# Fitting a helical minibinder to UPF0178 protein GND95_00750

This site on UPF0178 protein GND95_00750 is a mostly helical surface where leucines and methionines lie among acidic, basic and neutral polar groups. A binder has to cover greasy side chains without stranding a charge or hydrogen-bonding group away from water. The design here was a 69-residue minibinder. None of its versions was made or assayed, so all structures and binding effects are predictions.

Target sequence: MENFRIIIDGDSCPVLKIIEDVSKEYNIKAIVFCSYAHVPNKRFDMEYKIVDSAPQSVDMTIMNHVKRDDIIVTQDYGLASLVLSKGARAISPNGNIYLNEQIDLLLYDRHLNSEIRRAGGRTKGPRKRNELDNAKFKKNLIKLIEQT

Starting binder: MSEKIKKILKFLKKKMSPENYKVIEKVVKRLYKRAGDSPSGLKFLIEVILTLADILGGLDKEVEELINQ

Co-folded model of the target and the binder:
């Protein structure tokens, strides 16, 4: 049994099946944190922790549970930055492994997009998820696991 | 580091646990090297502080009013 866990920001996570498969293959505990508003009717074979639907409750709860070397799955750049600061690791559902220098650029890009929208401009929206994203996520999640 | 950022961090230090404050301080100091002292860099740093403090539970009306002035 590995000393670290996979912790999932479960509100709108599109890769739960992949995580279930990888967690079983590598004998790694996976925990899904989600709000009551996003509790699925059908759950994967992983531990679920249901939190209040108040704003930021999922992110705050993850920050209180995360430990060094855990792998956090999230789309939230702010949460990713915070967990990296605690010595954890982080990956997006699109398979991008978060590094401090990459997060700095992503936060800055979000800031610039906000400035353009306040000035009345338009920004490019997120692209649609495709099958290559699933393969990239699985590959890079396994890469993180094997680097321990 | 600008006087406004220092004042915001001082307020946050009083309102959150020492562990959570250290996380915010670490991120802000790292990003300050990229943002610098320009008005746009200051605005960027404030937005990051707001994002992180919102997650960690340190935001209140006093902090928000300080940021808007």

Mutations always refer to the binder. The starting design could not be placed reliably on the target.

## Trial 1: R34E and I55E

R34E in helix 2 and I55E in helix 3 were disfavored by the calculation. They replaced a positive side chain and a hydrophobic one with carboxylates. Neither version docked convincingly, so contacts could not explain the difference.

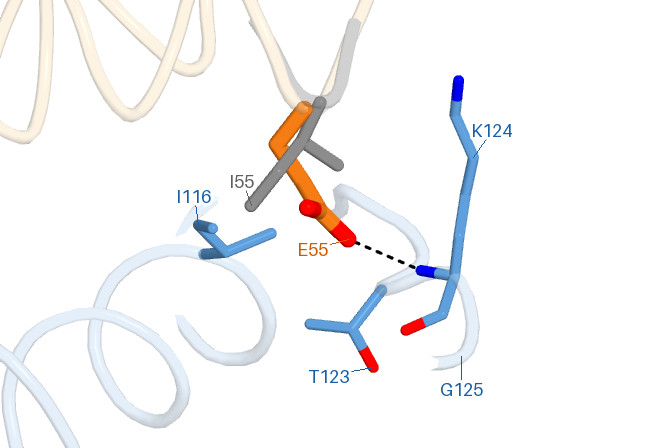
I55E near target I116, T123, K124 and G125, with the old binder laid onto the new pose (old side chain gray, new one orange, target residues blue). In every panel, a dashed line is a polar contact in that particular model; the discussion ignores those that don't recur across predictions.

## Trial 2: R30N, E47H, L52M and D54E

With R30N in helix 2 and E47H, L52M and D54E in helix 3, computed binding went down. The set removed a charge from each helix and lengthened two side chains. The pose remained uncertain, and no mutation could be singled out.

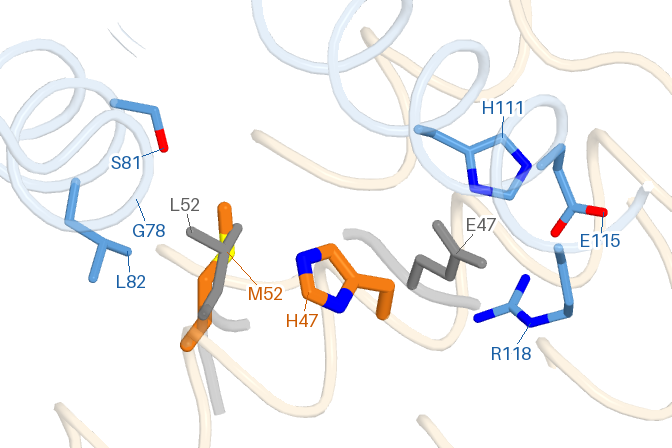
E47H and L52M with target G78, S81, L82, H111, E115 and R118.

## Trial 3: R30K

R30K alone gave a predicted loss. Lysine keeps the charge but lacks arginine's broad, hydrogen-bonding guanidinium group. That may have mattered, though there was no dependable pose to check it against.

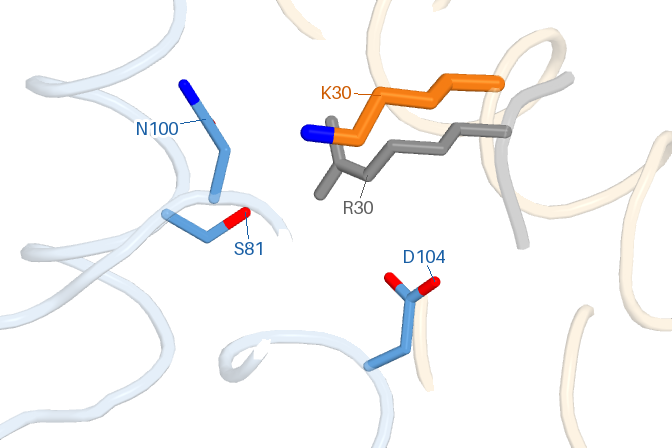
R30K with target S81, N100 and D104.

## Trial 4: E47D

E47D was favored by the calculation and became the best design so far. The binder now had a credible placement, with D47 on helix 3 hydrogen-bonded to target H111 and salt-bridged to R118, despite the like charge of target E115 nearby. Both residues are acids, so reach was the likely difference: one methylene fewer may position the carboxylate better between those partners.

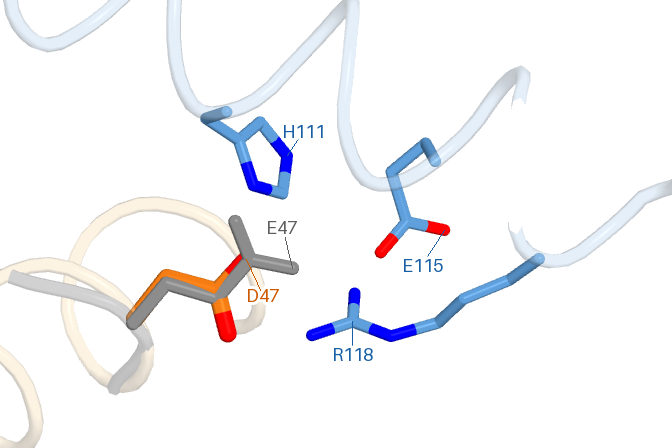
E47D with target H111, E115 and R118.

## Trial 5: V23A and T51N

V23A and T51N produced a large predicted gain, and both were carried forward. On helix 2, V23 had rested against target L82 and S85, whereas A23 only grazed them, along with M63 and K86. On helix 3, T51 had brushed target G78 and R110, and N51 now hydrogen-bonded to R110.

Elsewhere, binder N20 gained a hydrogen bond to target K86, while binder K26 and V27 settled against S85 and S81, respectively. The smaller alanine may have let helix 2 lie closer, and the amide supplied a polar link, but their shares of the gain could not be separated.

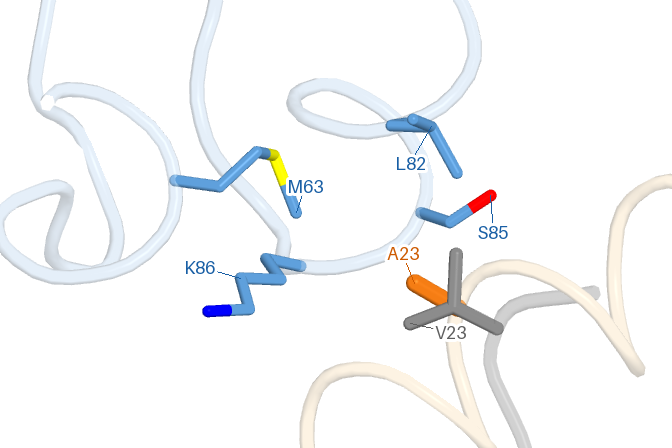
V23A with target M63, L82, S85 and K86.

## Trial 6: N20T and D47V

Predicted affinity decreased sharply with N20T and D47V, and the pose became unreliable. Binder N20 had hydrogen-bonded to target K86, and D47 had engaged H111 and R118. Valine can make neither of aspartate's polar interactions, and threonine is shorter than asparagine, so the pair probably loosened both helices at once.

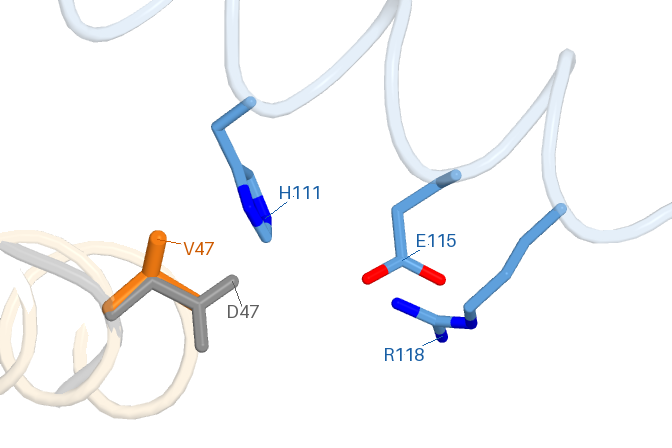
D47V with target H111, E115 and R118.

## Trial 7: F44M, D47H, I55V and L56I

The calculation strongly disfavored F44M, D47H, I55V and L56I, all on helix 3. F44 had lain against target L107, Y108 and H111, but methionine kept only Y108. H47 made no lasting contact, and binder N51 lost its hydrogen bond to target R110.

The other changes looked milder. V55 traded target D59 for L79 while keeping G78 and L82, and I56 still met M63 and L82. Binder V48 picked up target L107. The damage plausibly centered on positions 44 and 47, though neither was isolated here.

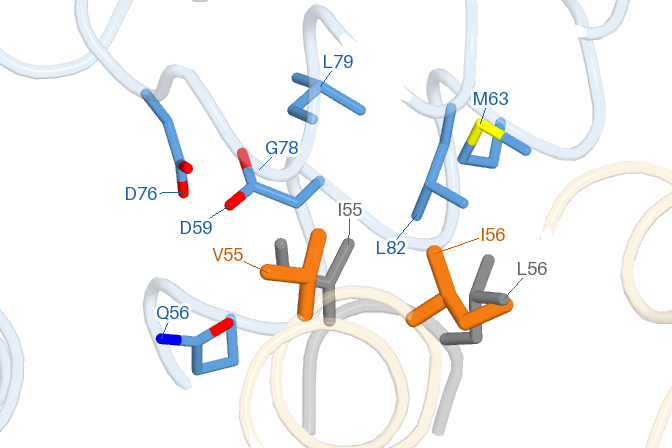
I55V and L56I with target Q56, D59, M63, D76, G78, L79 and L82.

## Trial 8: F44Q

With F44Q alone, the binder was predicted to bind far more weakly. Glutamine still touched target L107 and H111 but lost Y108, and binder K43 lost its salt bridge to target E115. A new contact between binder V48 and target L107 did not compensate. A flexible polar amide is probably a poor substitute for a flat hydrophobic ring against this leucine and these aromatic side chains.

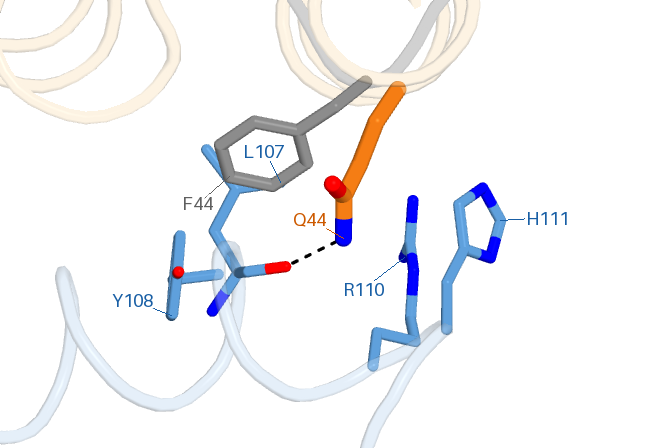
F44Q with target L107, Y108, R110 and H111.

## Trial 9: N20E and L56F

N20E and L56F led to a large predicted loss, leaving no trustworthy pose. A glutamate might seem a natural partner for target K86, but it is longer than the asparagine that had bonded there. Phenylalanine may also have crowded the spot where binder L56 met target M63 and L82. Either could have been responsible.

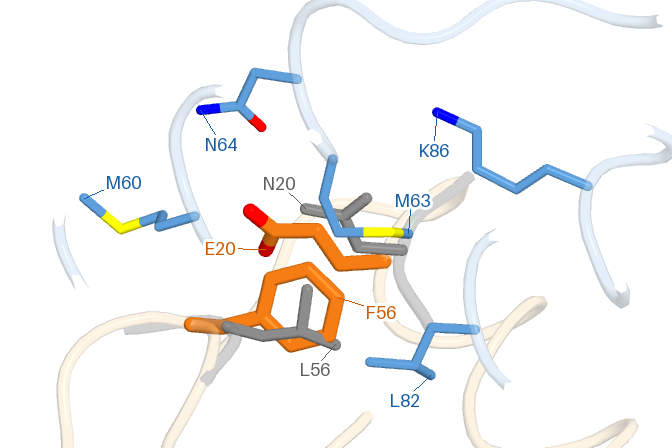
L56F and N20E with target M60, M63, N64, L82 and K86.

## Trial 10: R34K, F44W, D47S and L52A

Computed binding went down for R34K, F44W, D47S and L52A. K34 preserved the salt bridge to target D104 and added one to E101, but each of the other mutations gave something up. W44 kept target Y108 and H111 without L107, S47 kept the H111 hydrogen bond without the R118 salt bridge, and A52 kept L82 without G78. Together these losses seem to have outweighed the extra ion pair.

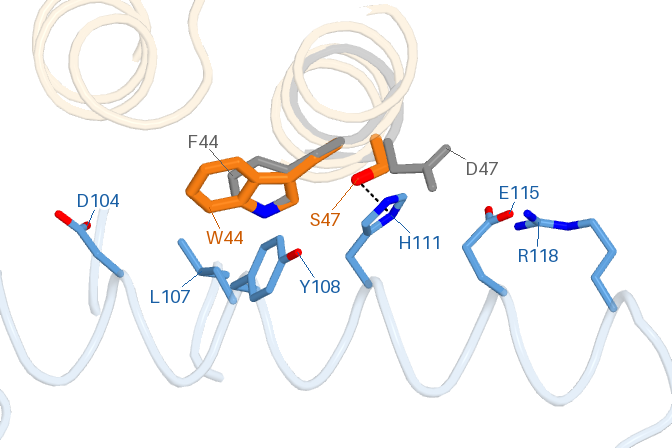
F44W and D47S with target D104, L107, Y108, H111, E115 and R118.

## Trial 11: P18K and I24L

P18K and I24L, both in helix 2, increased predicted affinity and joined the best design so far. Contacts did not explain it: position 18 had no lasting target partner, and position 24 only skimmed target L82, before and after. Leucine generally suits a helix better than isoleucine does, so an effect on the binder's own fold is possible.

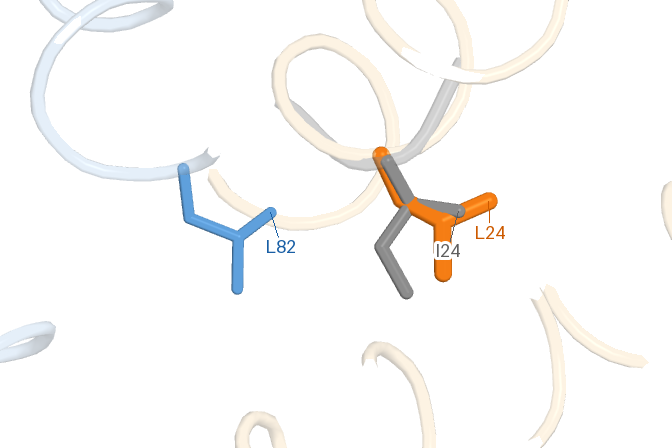
I24L with target L82.

## Trial 12: S2D and A35R

S2D and A35R left computed binding essentially unchanged and were not retained. Position 2, in a loop, stayed clear of the target. On helix 2, arginine reached target Y108 where alanine had made no steady contact, but the added contact brought no net benefit in this pairing.

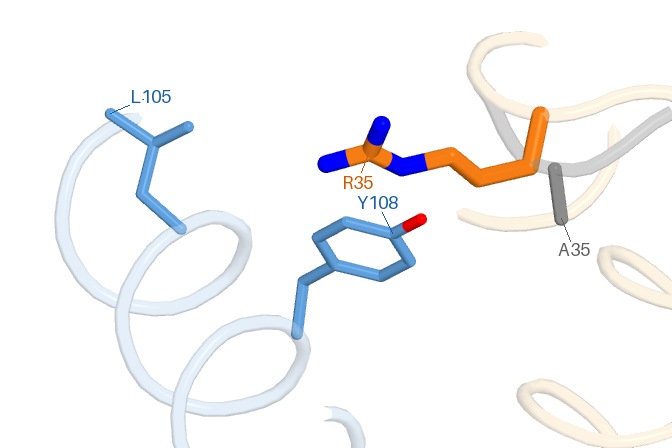
A35R with target L105 and Y108.

## Trial 13: N20E and R34E

The combination of N20E and R34E was heavily disfavored by the calculation, and the binder lost its defined placement. N20 had again been hydrogen-bonded to target K86. R34 had lightly touched target E101 and D104, so a glutamate there would probably be repelled. Both mutations had appeared in earlier predicted losses, though never alone.

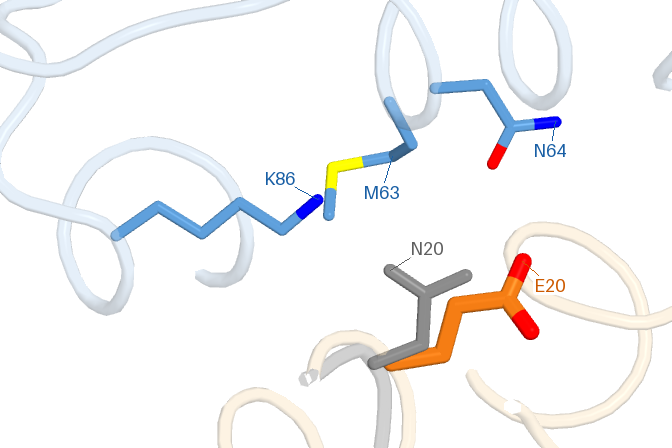
N20E with target M63, N64 and K86, the variant laid onto the earlier design's pose.

## Trial 14: V27L and K43L

For V27L and K43L, predicted affinity decreased steeply. L27 lay against target S81 just as valine had. L43, however, merely brushed target H111, giving up lysine's salt bridge to E115. Farther along helix 3, binder D54 lost its hydrogen bond to target Q56, and I55 lost touch with L79. Removing the ion pair may have shifted the helix, although the bulkier L27 could also have contributed.

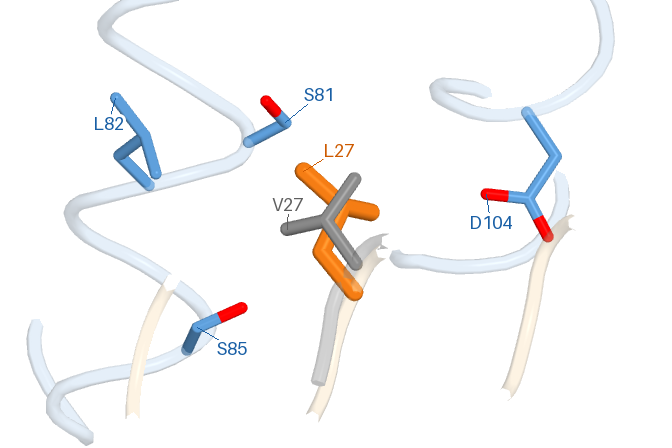
V27L with target S81, L82, S85 and D104.

## Trial 15: A23G, L24V, S40L and D47Y

A23G, L24V, S40L and D47Y sent computed binding far down, with no reliable pose remaining. The backbone of A23 had hydrogen-bonded to target S85, and glycine may have made that turn too flexible. L24 and S40 had only grazed target L82 and H111, respectively. Tyrosine put a bulky, uncharged ring where D47 had paired with target H111 and R118, a plausible but unisolated cause.

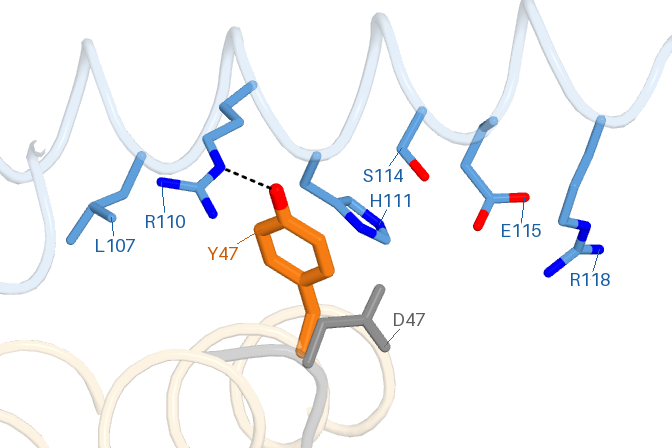
D47Y with target L107, R110, H111, S114, E115 and R118.

## Trial 16: K26G, A35R, S40E and G41A

The variant with K26G, A35R, S40E and G41A was predicted to bind more tightly, and all four were kept. R35 again reached target Y108, but other contacts thinned. G26 only skimmed target S85, where lysine had rested, E40 lost serine's light touch on H111, and position 41 stayed out of contact. Binder D54 and I55 also eased away from target Q56 and L79, respectively.

These contacts did not account for the gain, especially as A35R had made no difference alongside S2D. Alanine in place of glycine may have steadied helix 3, though K26G would tend to do the opposite in helix 2.

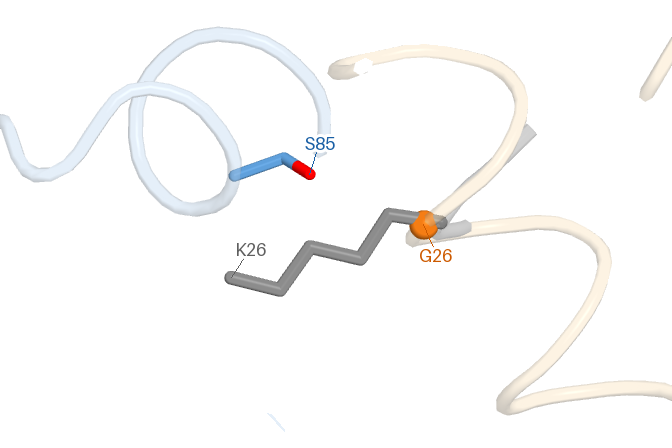
K26G with target S85.

## Trial 17: E19R, R30T, K43E and F44L

E19R, R30T, K43E and F44L caused a large predicted loss and left the placement uncertain. Binder E19, R30 and K43 had formed salt bridges with target K86, D104 and E115, respectively. Two of those binder charges were now reversed and the other removed, while leucine replaced the ring lying on target L107, Y108 and H111. Any of these changes could have hurt.

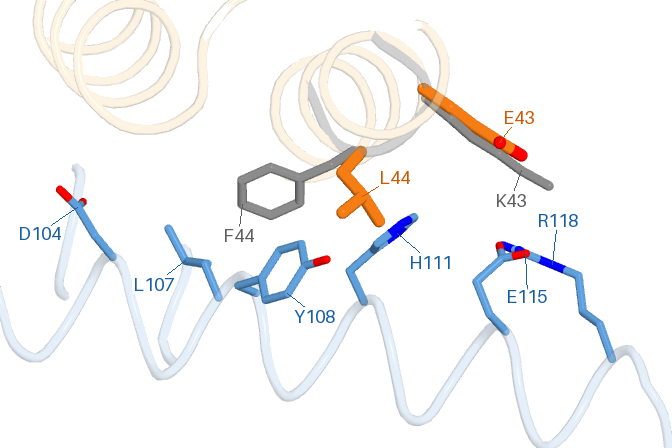
K43E and F44L with target D104, L107, Y108, H111, E115 and R118, the variant laid onto the earlier design's pose.

## What this target wants from a binder

The best design overall came from trial 16 and carried P18K, V23A, I24L, K26G, A35R, S40E, G41A, D47 from E47D, and T51N. It had a confidently modelled interface and was predicted to bind far more tightly than the start.

Final binder: MSEKIKKILKFLKKKMSKENYKALEGVVKRLYKRRGDSPEALKFLIDVILNLADILGGLDKEVEELINQ

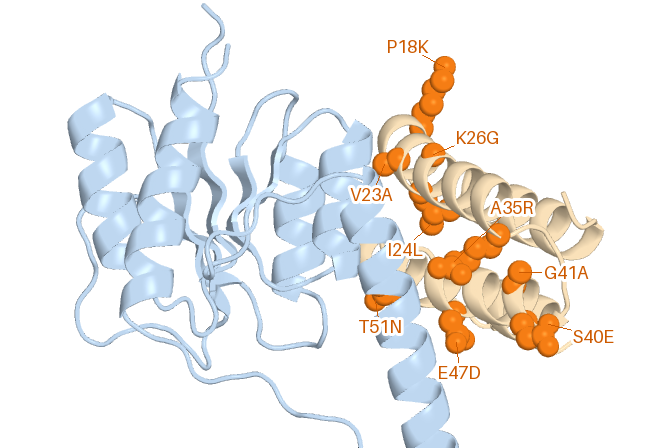
The whole final complex, with the target pale blue, the binder pale orange and side chains that differ from the start as orange spheres.

The predictions favor an interface carried by helices 2 and 3, with the clearest single-mutation evidence at binder positions 44 and 47. They favor a short acid at 47, facing target H111 and R118, and phenylalanine at 44, spanning target L107, Y108 and H111. In the final model, aliphatic L52, I55 and L56 of the binder covered the region around target L82, and N51 hydrogen-bonded to target R110.

On helix 2, the favored designs had a small alanine at 23 beside target S85, valine at 27 against S81, and asparagine at 20, which ultimately bonded to both N64 and K86. Charges were complementary: binder E19 faced target K86, R30 and R34 faced D104, and K43 faced E115.

The calculations argue against glutamine at 44 and lengthening the acid at 47. With less certainty, because the mutations came in groups, they also argue against removing that acid, replacing N20, or reversing the paired charges. Adding a contact did not by itself ensure a predicted gain.